# Mutating a minibinder against a VapC family toxin

The target was a type II toxin-antitoxin system VapC family toxin from Corynebacterium.

Target sequence: MIIADTNVISEVMKPTPDKQVLQWWHRTTAETVAITAMTLSELHAGIMLLPDGHRRDSLAKALHTSLQNQVVIPFDAQAAFQFGVVVSRRRQLGKPISTVDAQIAATCRAYSATCATGNIKDFSDTGVTLLNPREE

Starting binder sequence: SEEEEDELDAFLMFFRLNYQRMANGGELTDEQKEFLEELAEKVAKKAGEEPDIDFDNIDQEQLKKLFEALYDYLIENN

Folding the sequences together gives this model.
Amino acid sequence: MIIADTNVISEVMKPTPDKQVLQWWHRTTAETVAITAMTLSELHAGIMLLPDGHRRDSLAKALHTSLQNQVVIPFDAQAAFQFGVVVSRRRQLGKPISTVDAQIAATCRAYSATCATGNIKDFSDTGVTLLNPREE
Amino acid sequence: SEEEEDELDAFLMFFRLNYQRMANGGELTDEQKEFLEELAEKVAKKAGEEPDIDFDNIDQEQLKKLFEALYDYLIENN
Repeated sequence: MIIADTNVISEVMKPTPDKQVLQWWHRTTAETVAITAMTLSELHAGIMLLPDGHRRDSLAKALHTSLQNQVVIPFDAQAAFQFGVVVSRRRQLGKPISTVDAQIAATCRAYSATCATGNIKDFSDTGVTLLNPREE
Repeated sequence: SEEEEDELDAFLMFFRLNYQRMANGGELTDEQKEFLEELAEKVAKKAGEEPDIDFDNIDQEQLKKLFEALYDYLIENN
């Protein structure tokens, strides 16, 4: 299982995405790619913060329609018991991690999933296998 | 037009987010099929034609082929 972080999935959604990220996205057909509920909330919020108008309405409809059968992983108790491990580890190393990134990392740990991210340093030393789509 | 560009971006989002599941033989929901049909109708109208696709009786292999053809069309007109 691969869990894509917010930046990877948002890149795929752009009108003119980075070609290496898009090629990686198309190439990963052999495995289920999931997103976290935290990533979904960030994507939806980004669209809802656009000004009222045709663009916001079109993108909001497309996001809702597109994700009806996307694998979206909730932040559950199993992930919650990994969250403290992630935060504690990064703090002990003097490398504090944001709440959203720690929740994503904790979810990856709970599911033994690889995290696809362009921001390898944001997830280093979390005990998660990392993959950078731009370097694949 | 600006509205047409917004709609193109929305359709590209849909295709990209569903590409892997369709490549793996996955199905579309009824709402996703309607979204695909909406694009097919717009493409046919731009060509001066009526759509000739029976979405009520389309099978999975036909649906996958249509999905891929419409995605390729959008990329070429990006």

All structures and effects on binding described here were computed, and none was tested by experiment.

## The binder's loop and first helix

The first step applied E27N to the starting design, which served as the baseline until a step improved on it. Binder Glu27, in the loop after helix 1, had hydrogen-bonded through its backbone to target Asn69. Adding E27N was predicted to make binding weaker, and the mutation was dropped. Asn27 kept the same backbone bond, and binder Ala10 and Arg16 even gained contacts, so the interface offered no clear explanation.

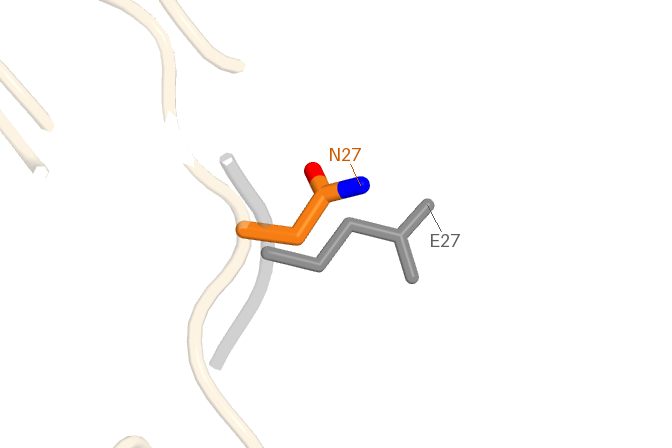
E27N is shown with the old side chain gray and the new one orange; target residues, blue in other close-ups, are too distant to be drawn. Only one of the repeated predictions is pictured each time, with dashes for its possible hydrogen bonds; the description keeps to bonds found in a majority of the models.

Step 2 introduced R16V in helix 1. Binder Arg16 had rested against target Val12, Pro17 and Leu22 and hydrogen-bonded to the backbone of target Lys14, while its own backbone bonded to target Trp25. The change seemed to hurt predicted binding and was not kept. Val16 touched target Val12, Met13 and Trp25 but made none of those hydrogen bonds. A short, branched side chain probably could not replace arginine's combination of a long nonpolar stem and a polar tip.

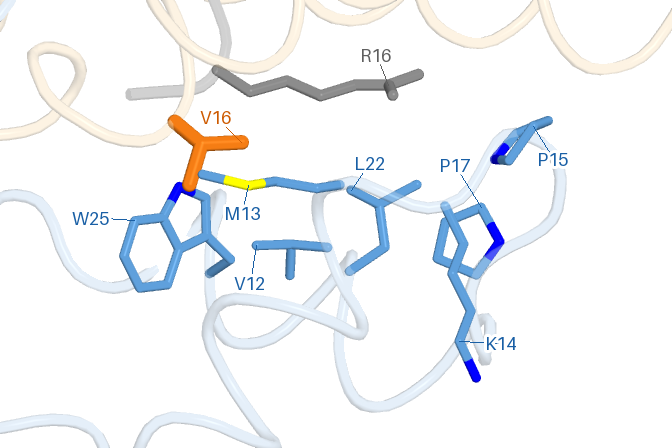
R16V is shown with target Val12, Met13, Lys14, Pro15, Pro17, Leu22 and Trp25.

Step 3 combined E3A and F14L in helix 1, where binder Glu3 had touched target His54 and binder Phe14 had lain against target Ser66. According to the model, the pair likely diminished binding greatly, so the baseline stood. The binder could no longer be placed reliably on the target. Both mutations trimmed side chains at the interface, but there were no dependable contacts from which to apportion the loss.

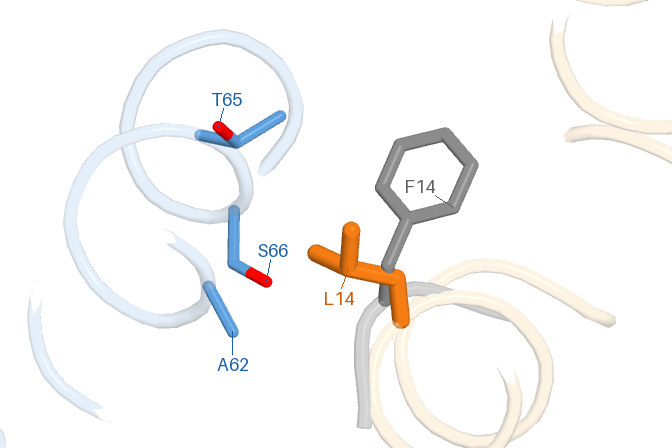
F14L is shown with target Ala62, Thr65 and Ser66.

## Around target His26 and Thr65

Step 4 paired E3L in helix 1 with Y71W in helix 3. Binder Glu3 had touched target His54, and binder Tyr71 had leaned on and hydrogen-bonded to target His26. With both added, binding was expected to be about the same, and neither was retained. Neither new residue held a steady target contact, while other contacts shifted, with binder Leu17 reaching target Trp25. The original contacts may have been dispensable, or the shifts may have compensated.

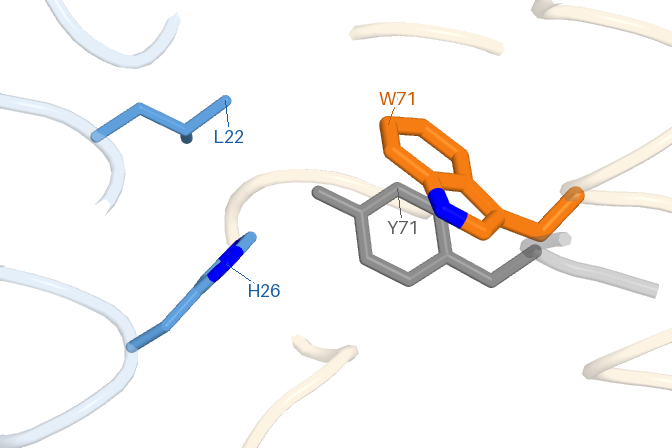
Y71W is shown with target Leu22 and His26.

Step 5 made Q32S in helix 2. Binder Gln32 had lain against target Thr65 and hydrogen-bonded to both its backbone and target Asn69. The change seemed to hurt badly in the model and was discarded. Ser32 kept only the backbone bond, and binder Asn18 and Arg21 lost their hydrogen bonds to target Ser66 and Asn69, respectively. Serine was probably too short to support the polar network that glutamine had spanned.

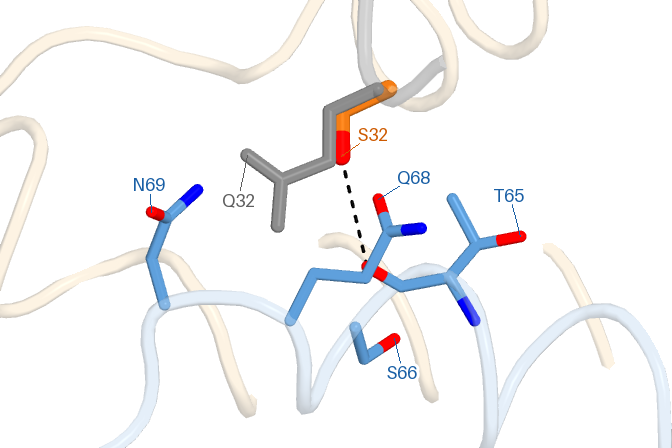
Q32S is shown with target Thr65, Ser66, Gln68 and Asn69.

Step 6 combined E31D and L39A in helix 2. Binder Glu31 had hydrogen-bonded to target Thr65 and Gln68, whereas binder Leu39 had no lasting target contact. The model indicated that the pair likely enhanced binding, and this design became the baseline. Asp31 still touched and bonded to target Gln68 but released Thr65, and Ala39 remained off the interface. Binder Arg21 gained a hydrogen bond to the backbone of target Asn69, and the backbone of binder Glu3 gained one to target His54. Smaller side chains may have let the helices settle more favorably, although neither mutation could be credited alone.

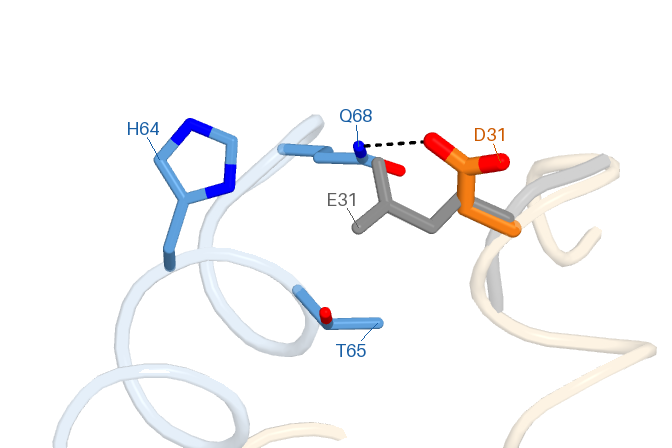
E31D is shown with target His64, Thr65 and Gln68.

Step 7 introduced Q20E in helix 1 and E38K in helix 2. Binder Gln20 had touched target Trp25, Thr28 and Val33, bonding to the backbones of the first two, and binder Glu38 had formed a salt bridge with target Lys61. Adding these mutations was predicted to make binding far weaker, and both were dropped. Glu20 touched only target His26, and Lys38 placed a positive charge beside target Lys61. Either could have been costly: like charges repel, and a charged glutamate cannot donate hydrogen bonds to backbone carbonyls as glutamine can.

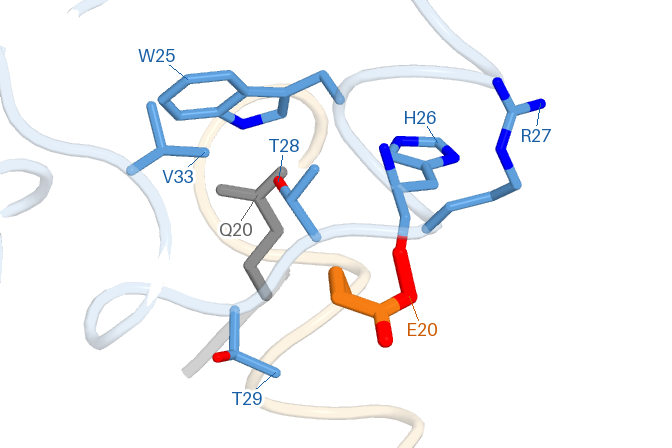
Q20E is shown with target Trp25, His26, Arg27, Thr28, Thr29 and Val33.

## The first helix opposite target Pro15 and His54

Step 8 made L12F in helix 1, where binder Leu12 had only grazed target Pro15. The change seemed to hurt modeled binding, so leucine stayed. Phe12 found no steady target partner. Nearby, binder Arg16 lost its hydrogen bonds to target Pro15 and Trp25 and exchanged packing against target Val12 for a bond to its backbone. The larger ring may have disturbed its surroundings while contributing nothing itself, though the contacts did not establish which shift mattered.

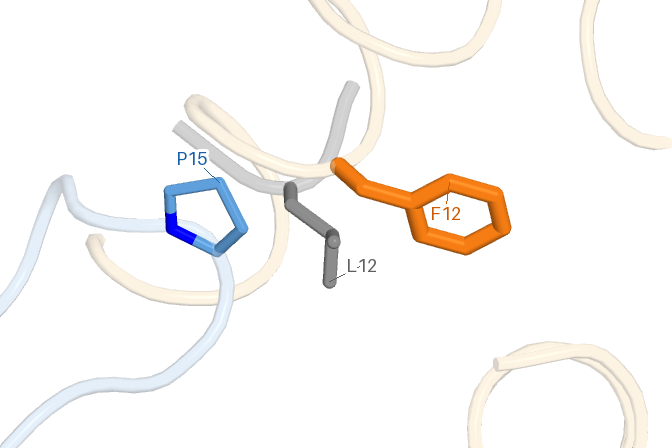
L12F is shown with target Pro15.

Step 9 combined D9Y and F14L in helix 1. Binder Asp9 had touched target Pro15 and formed a salt bridge with target Arg55, while binder Phe14 had met target Ser66. By the model's estimate, the pair likely diminished binding sharply, and it was rejected. Tyr9 touched target Pro15 and Leu59 and bonded to the backbone of target Met13, but the salt bridge was gone. Leu14 touched target Thr65 and Ser66, and binder Gln20 lost its bonds to the target backbone. F14L had now appeared in two large predicted losses, which cast suspicion on it without isolating its effect.

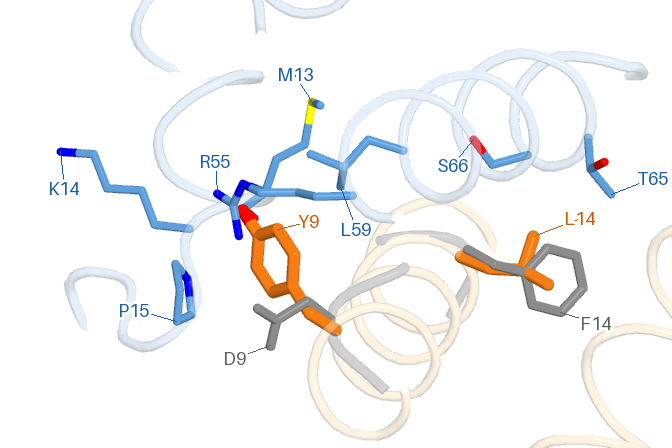
D9Y and F14L are shown with target Met13, Lys14, Pro15, Arg55, Leu59, Thr65 and Ser66.

Step 10 introduced R16M. In this baseline, binder Arg16 had lain against target Val12, Pro17 and Leu22 and bonded to the backbones of target Lys14 and Pro15. Adding R16M was expected to make binding much weaker, so arginine remained. Met16 preserved contact with target Val12 and Leu22, and its backbone still bonded to target Trp25, but it lost hold of the target loop containing Lys14, Pro15 and Pro17. Together with R16V, this suggested that nonpolar contact alone was insufficient here.

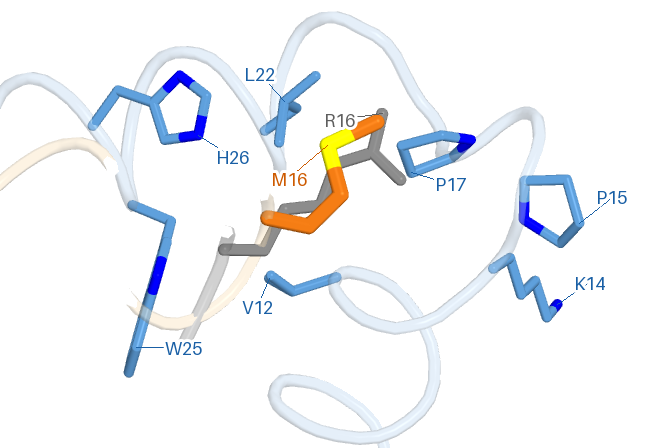
R16M is shown with target Val12, Lys14, Pro15, Pro17, Leu22, Trp25 and His26.

Step 11 reversed a charge in helix 1 with E7R. Binder Glu7 had touched and hydrogen-bonded to target His54. The change seemed to do little to predicted binding and was not adopted. Arg7 merely brushed target Ser58, binder Asp6 gained a bond to the backbone of target Arg55, and binder Glu38 lost its salt bridge with target Lys61. Apparently neither that bridge nor the Glu7 contact was essential.

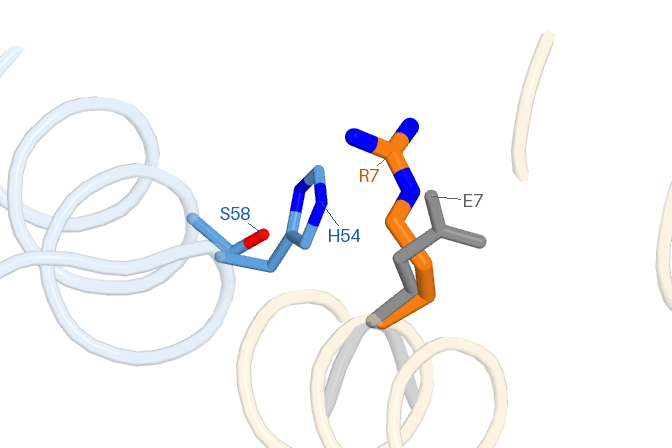
E7R is shown with target His54 and Ser58.

## The second helix and the end of the first

Step 12 made K42F in helix 2, where binder Lys42 had no persistent contact with the target. According to the model, K42F likely enhanced binding, and it joined E31D and L39A in the baseline. Phe42 did not engage the target either. Binder Asp6 gained hydrogen bonds to target His54 and the backbone of target Arg55, as binder Glu3 and Glu7 lost theirs to that histidine. The benefit was presumably indirect, perhaps through packing within the binder, but the contacts did not reveal its cause.

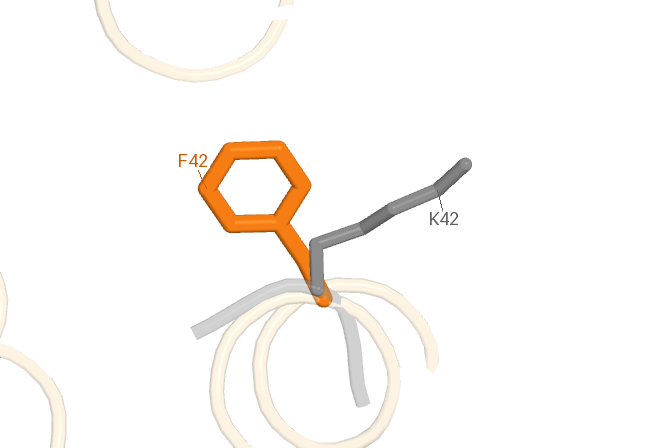
K42F is shown with no target residue near enough to be drawn.

Step 13 placed N24K at the end of helix 1. Binder Asn24 had no steady target partner in this baseline. Adding N24K was predicted to leave binding about the same, and it was set aside. Lys24 reached target Thr29 and bonded to the backbone of target Glu31, while binder Asn18 lost its bond to the backbone of target Ser66. The gain and the loss may have canceled.

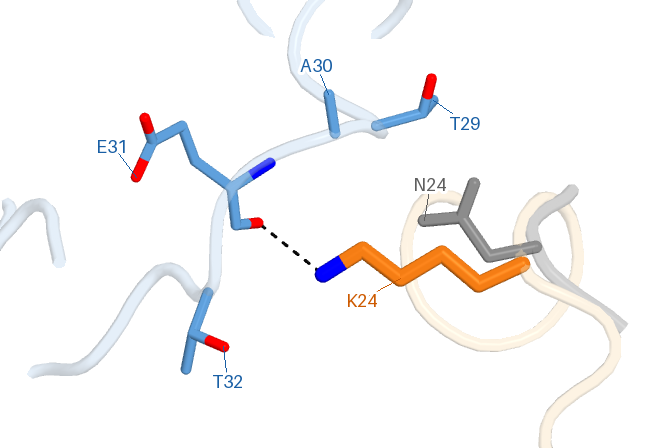
N24K is shown with target Thr29, Ala30, Glu31 and Thr32.

Step 14 combined F14W in helix 1 with Q32L in helix 2. Binder Phe14 had touched target Ser66, and binder Gln32 had bonded to target Asn69 and the backbones of target Thr65 and Ser66. The pair seemed to hurt predicted binding severely and was discarded. Trp14 spread over target Ala62, Thr65 and Ser66 and hydrogen-bonded to the threonine, but Leu32 only skimmed target Thr65 and Asn69. Loss of the glutamine's polar bonds was a plausible cause, consistent with Q32S, although the bulky tryptophan could also have contributed.

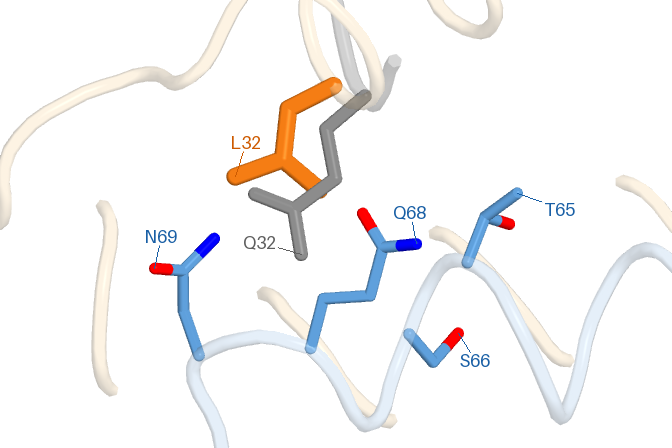
Q32L is shown with target Thr65, Ser66, Gln68 and Asn69.

## Aromatic and polar contacts along the first helix

Step 15 introduced Y19W in helix 1, where binder Tyr19 had rested against target His26. The model suggested that Y19W likely had little effect on binding, and the baseline was unchanged. Trp19 kept that contact and added a hydrogen bond to the histidine's backbone. Such a bond may bring little net gain when it merely replaces one to water.

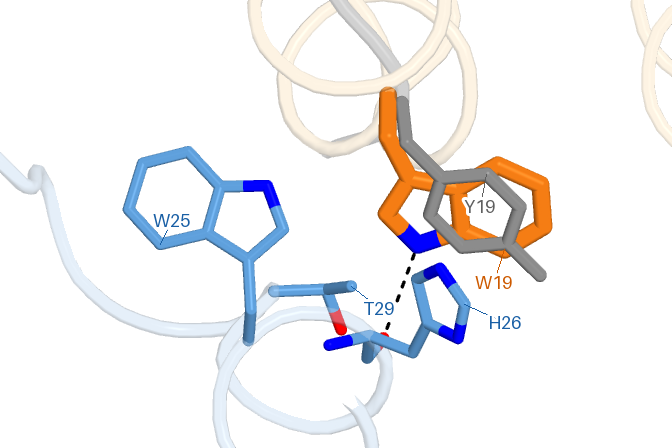
Y19W is shown with target Trp25, His26 and Thr29.

Step 16 made Y19F, removing the hydroxyl from the same binder tyrosine beside target His26. Adding Y19F was expected to make no appreciable difference to binding, so tyrosine stayed. Phe19 still lay against the histidine. All three aromatic residues fared alike, suggesting that a ring was sufficient and its polar groups mattered little.

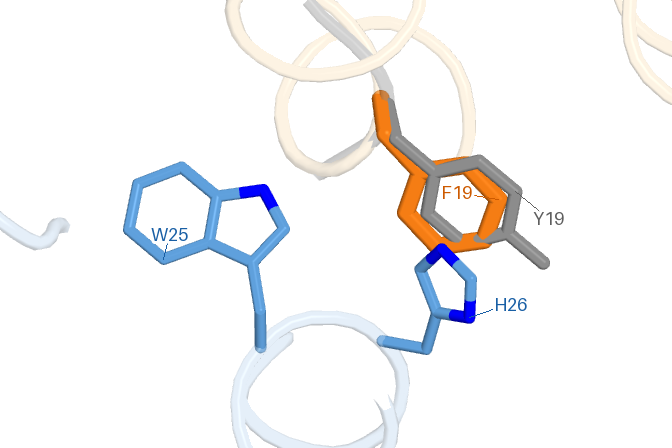
Y19F is shown with target Trp25 and His26.

Step 17 introduced D6S early in helix 1. Binder Asp6 had hydrogen-bonded to target His54 and engaged target Arg55 through packing, a salt bridge and a bond to its backbone. The change seemed to do almost nothing in the model and was not carried forward. Ser6 retained only the packing, while binder Glu7 recovered its hydrogen bond to target His54. That neighbor may have compensated, or the aspartate's bonds may have been worth less than they appeared.

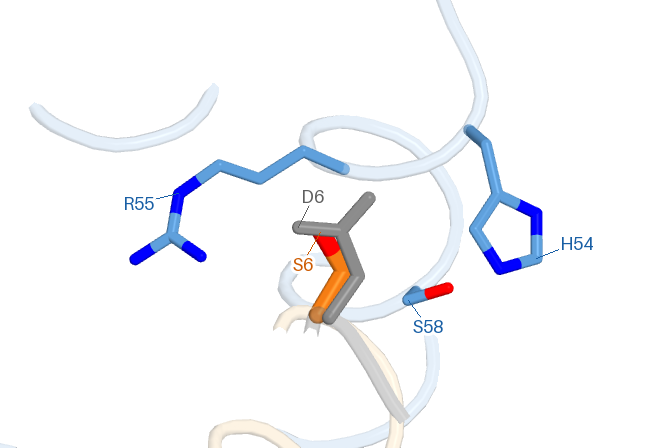
D6S is shown with target His54, Arg55 and Ser58.

Step 18 paired N18V in helix 1 with G26L in the following loop. Binder Asn18 had bonded to the backbone of target Ser66, whereas binder Gly26 had no stable target contact. The model indicated that the pair likely diminished binding greatly, and both were dropped. No reliable arrangement of the complex emerged. Valine's side chain cannot hydrogen-bond, and leucine disfavors some turn conformations open to glycine, so either mutation might have been responsible.

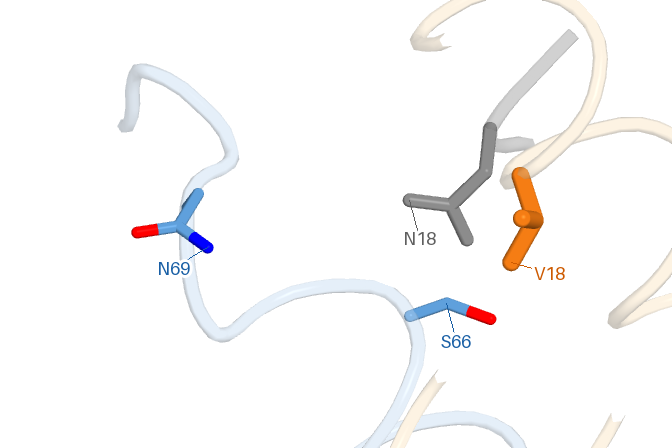
N18V is shown with target Ser66 and Asn69.

Step 19 combined L12S and Q20K in helix 1. Binder Leu12 had lightly touched target Pro15, and binder Gln20 had lain against target Trp25 and bonded to its backbone. Adding the pair was predicted to leave binding much the same, and the baseline stood. Ser12 had no steady target contact, while Lys20 touched target His26 and bonded to the backbones of target Thr28 and Ala30. Lysine may have served as an alternative hydrogen-bond donor. Binder Arg16 traded its bonds to target Pro15 and Trp25 for bonds to the backbones of target Val12 and Met13, so its similar shift under L12F probably did not fully explain that result.

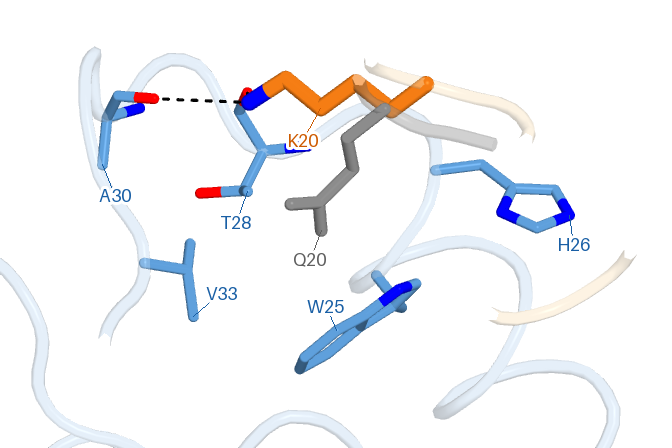
Q20K is shown with target Trp25, His26, Thr28, Ala30 and Val33.

## The interface as a whole

The best design was the baseline set in step 12. It carried E31D, L39A and K42F, all in helix 2, and was predicted to bind better than the start, with a confidently modeled interface.

Final binder sequence: SEEEEDELDAFLMFFRLNYQRMANGGELTDDQKEFLEEAAEFVAKKAGEEPDIDFDNIDQEQLKKLFEALYDYLIENN

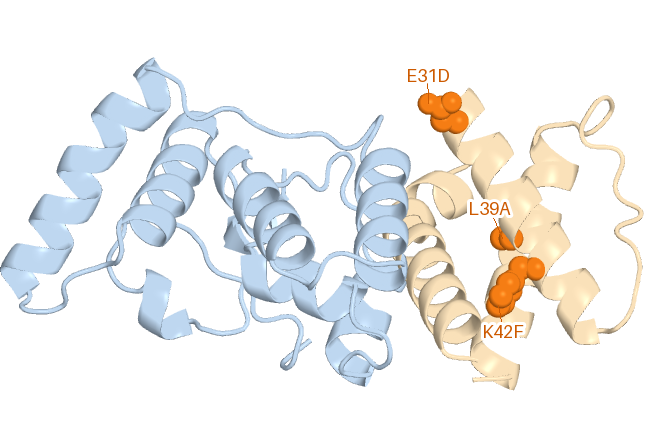
The final complex is shown with the target pale blue, the binder pale orange and the side chains changed by E31D, L39A and K42F as orange spheres.

The predictions most clearly favored two long polar side chains on the binder. Arg16 combined packing against target Val12, Pro17 and Leu22 with hydrogen bonds to the target loop's backbone, and Gln32 linked target Thr65, Ser66 and Asn69. Between them, binder Met13, Phe14, Leu17 and Phe35 formed a nonpolar face against target Met13 and the target helix running through Leu59 to Leu67. Of these, only Phe14 was mutated, never alone, and each such design fared far worse.

The predictions allowed more freedom at binder positions 6, 7 and 24, and accepted each aromatic residue tried at 19. They were consistent with a hydrogen-bond donor at 20 and an acid at 9, facing target Arg55. They favored Asp31 together with Ala39, and Phe42, although the latter two binder residues made no steady target contact.

They disfavored nonpolar replacements for binder Arg16, serine at 32, phenylalanine at 12 and asparagine at 27. With less certainty, because the mutations came in pairs, they also argued against tyrosine at 9, an acid at 20, leucine at 32, a positive charge at 38 beside target Lys61, and nonpolar replacement of binder Asn18 and Gly26 together.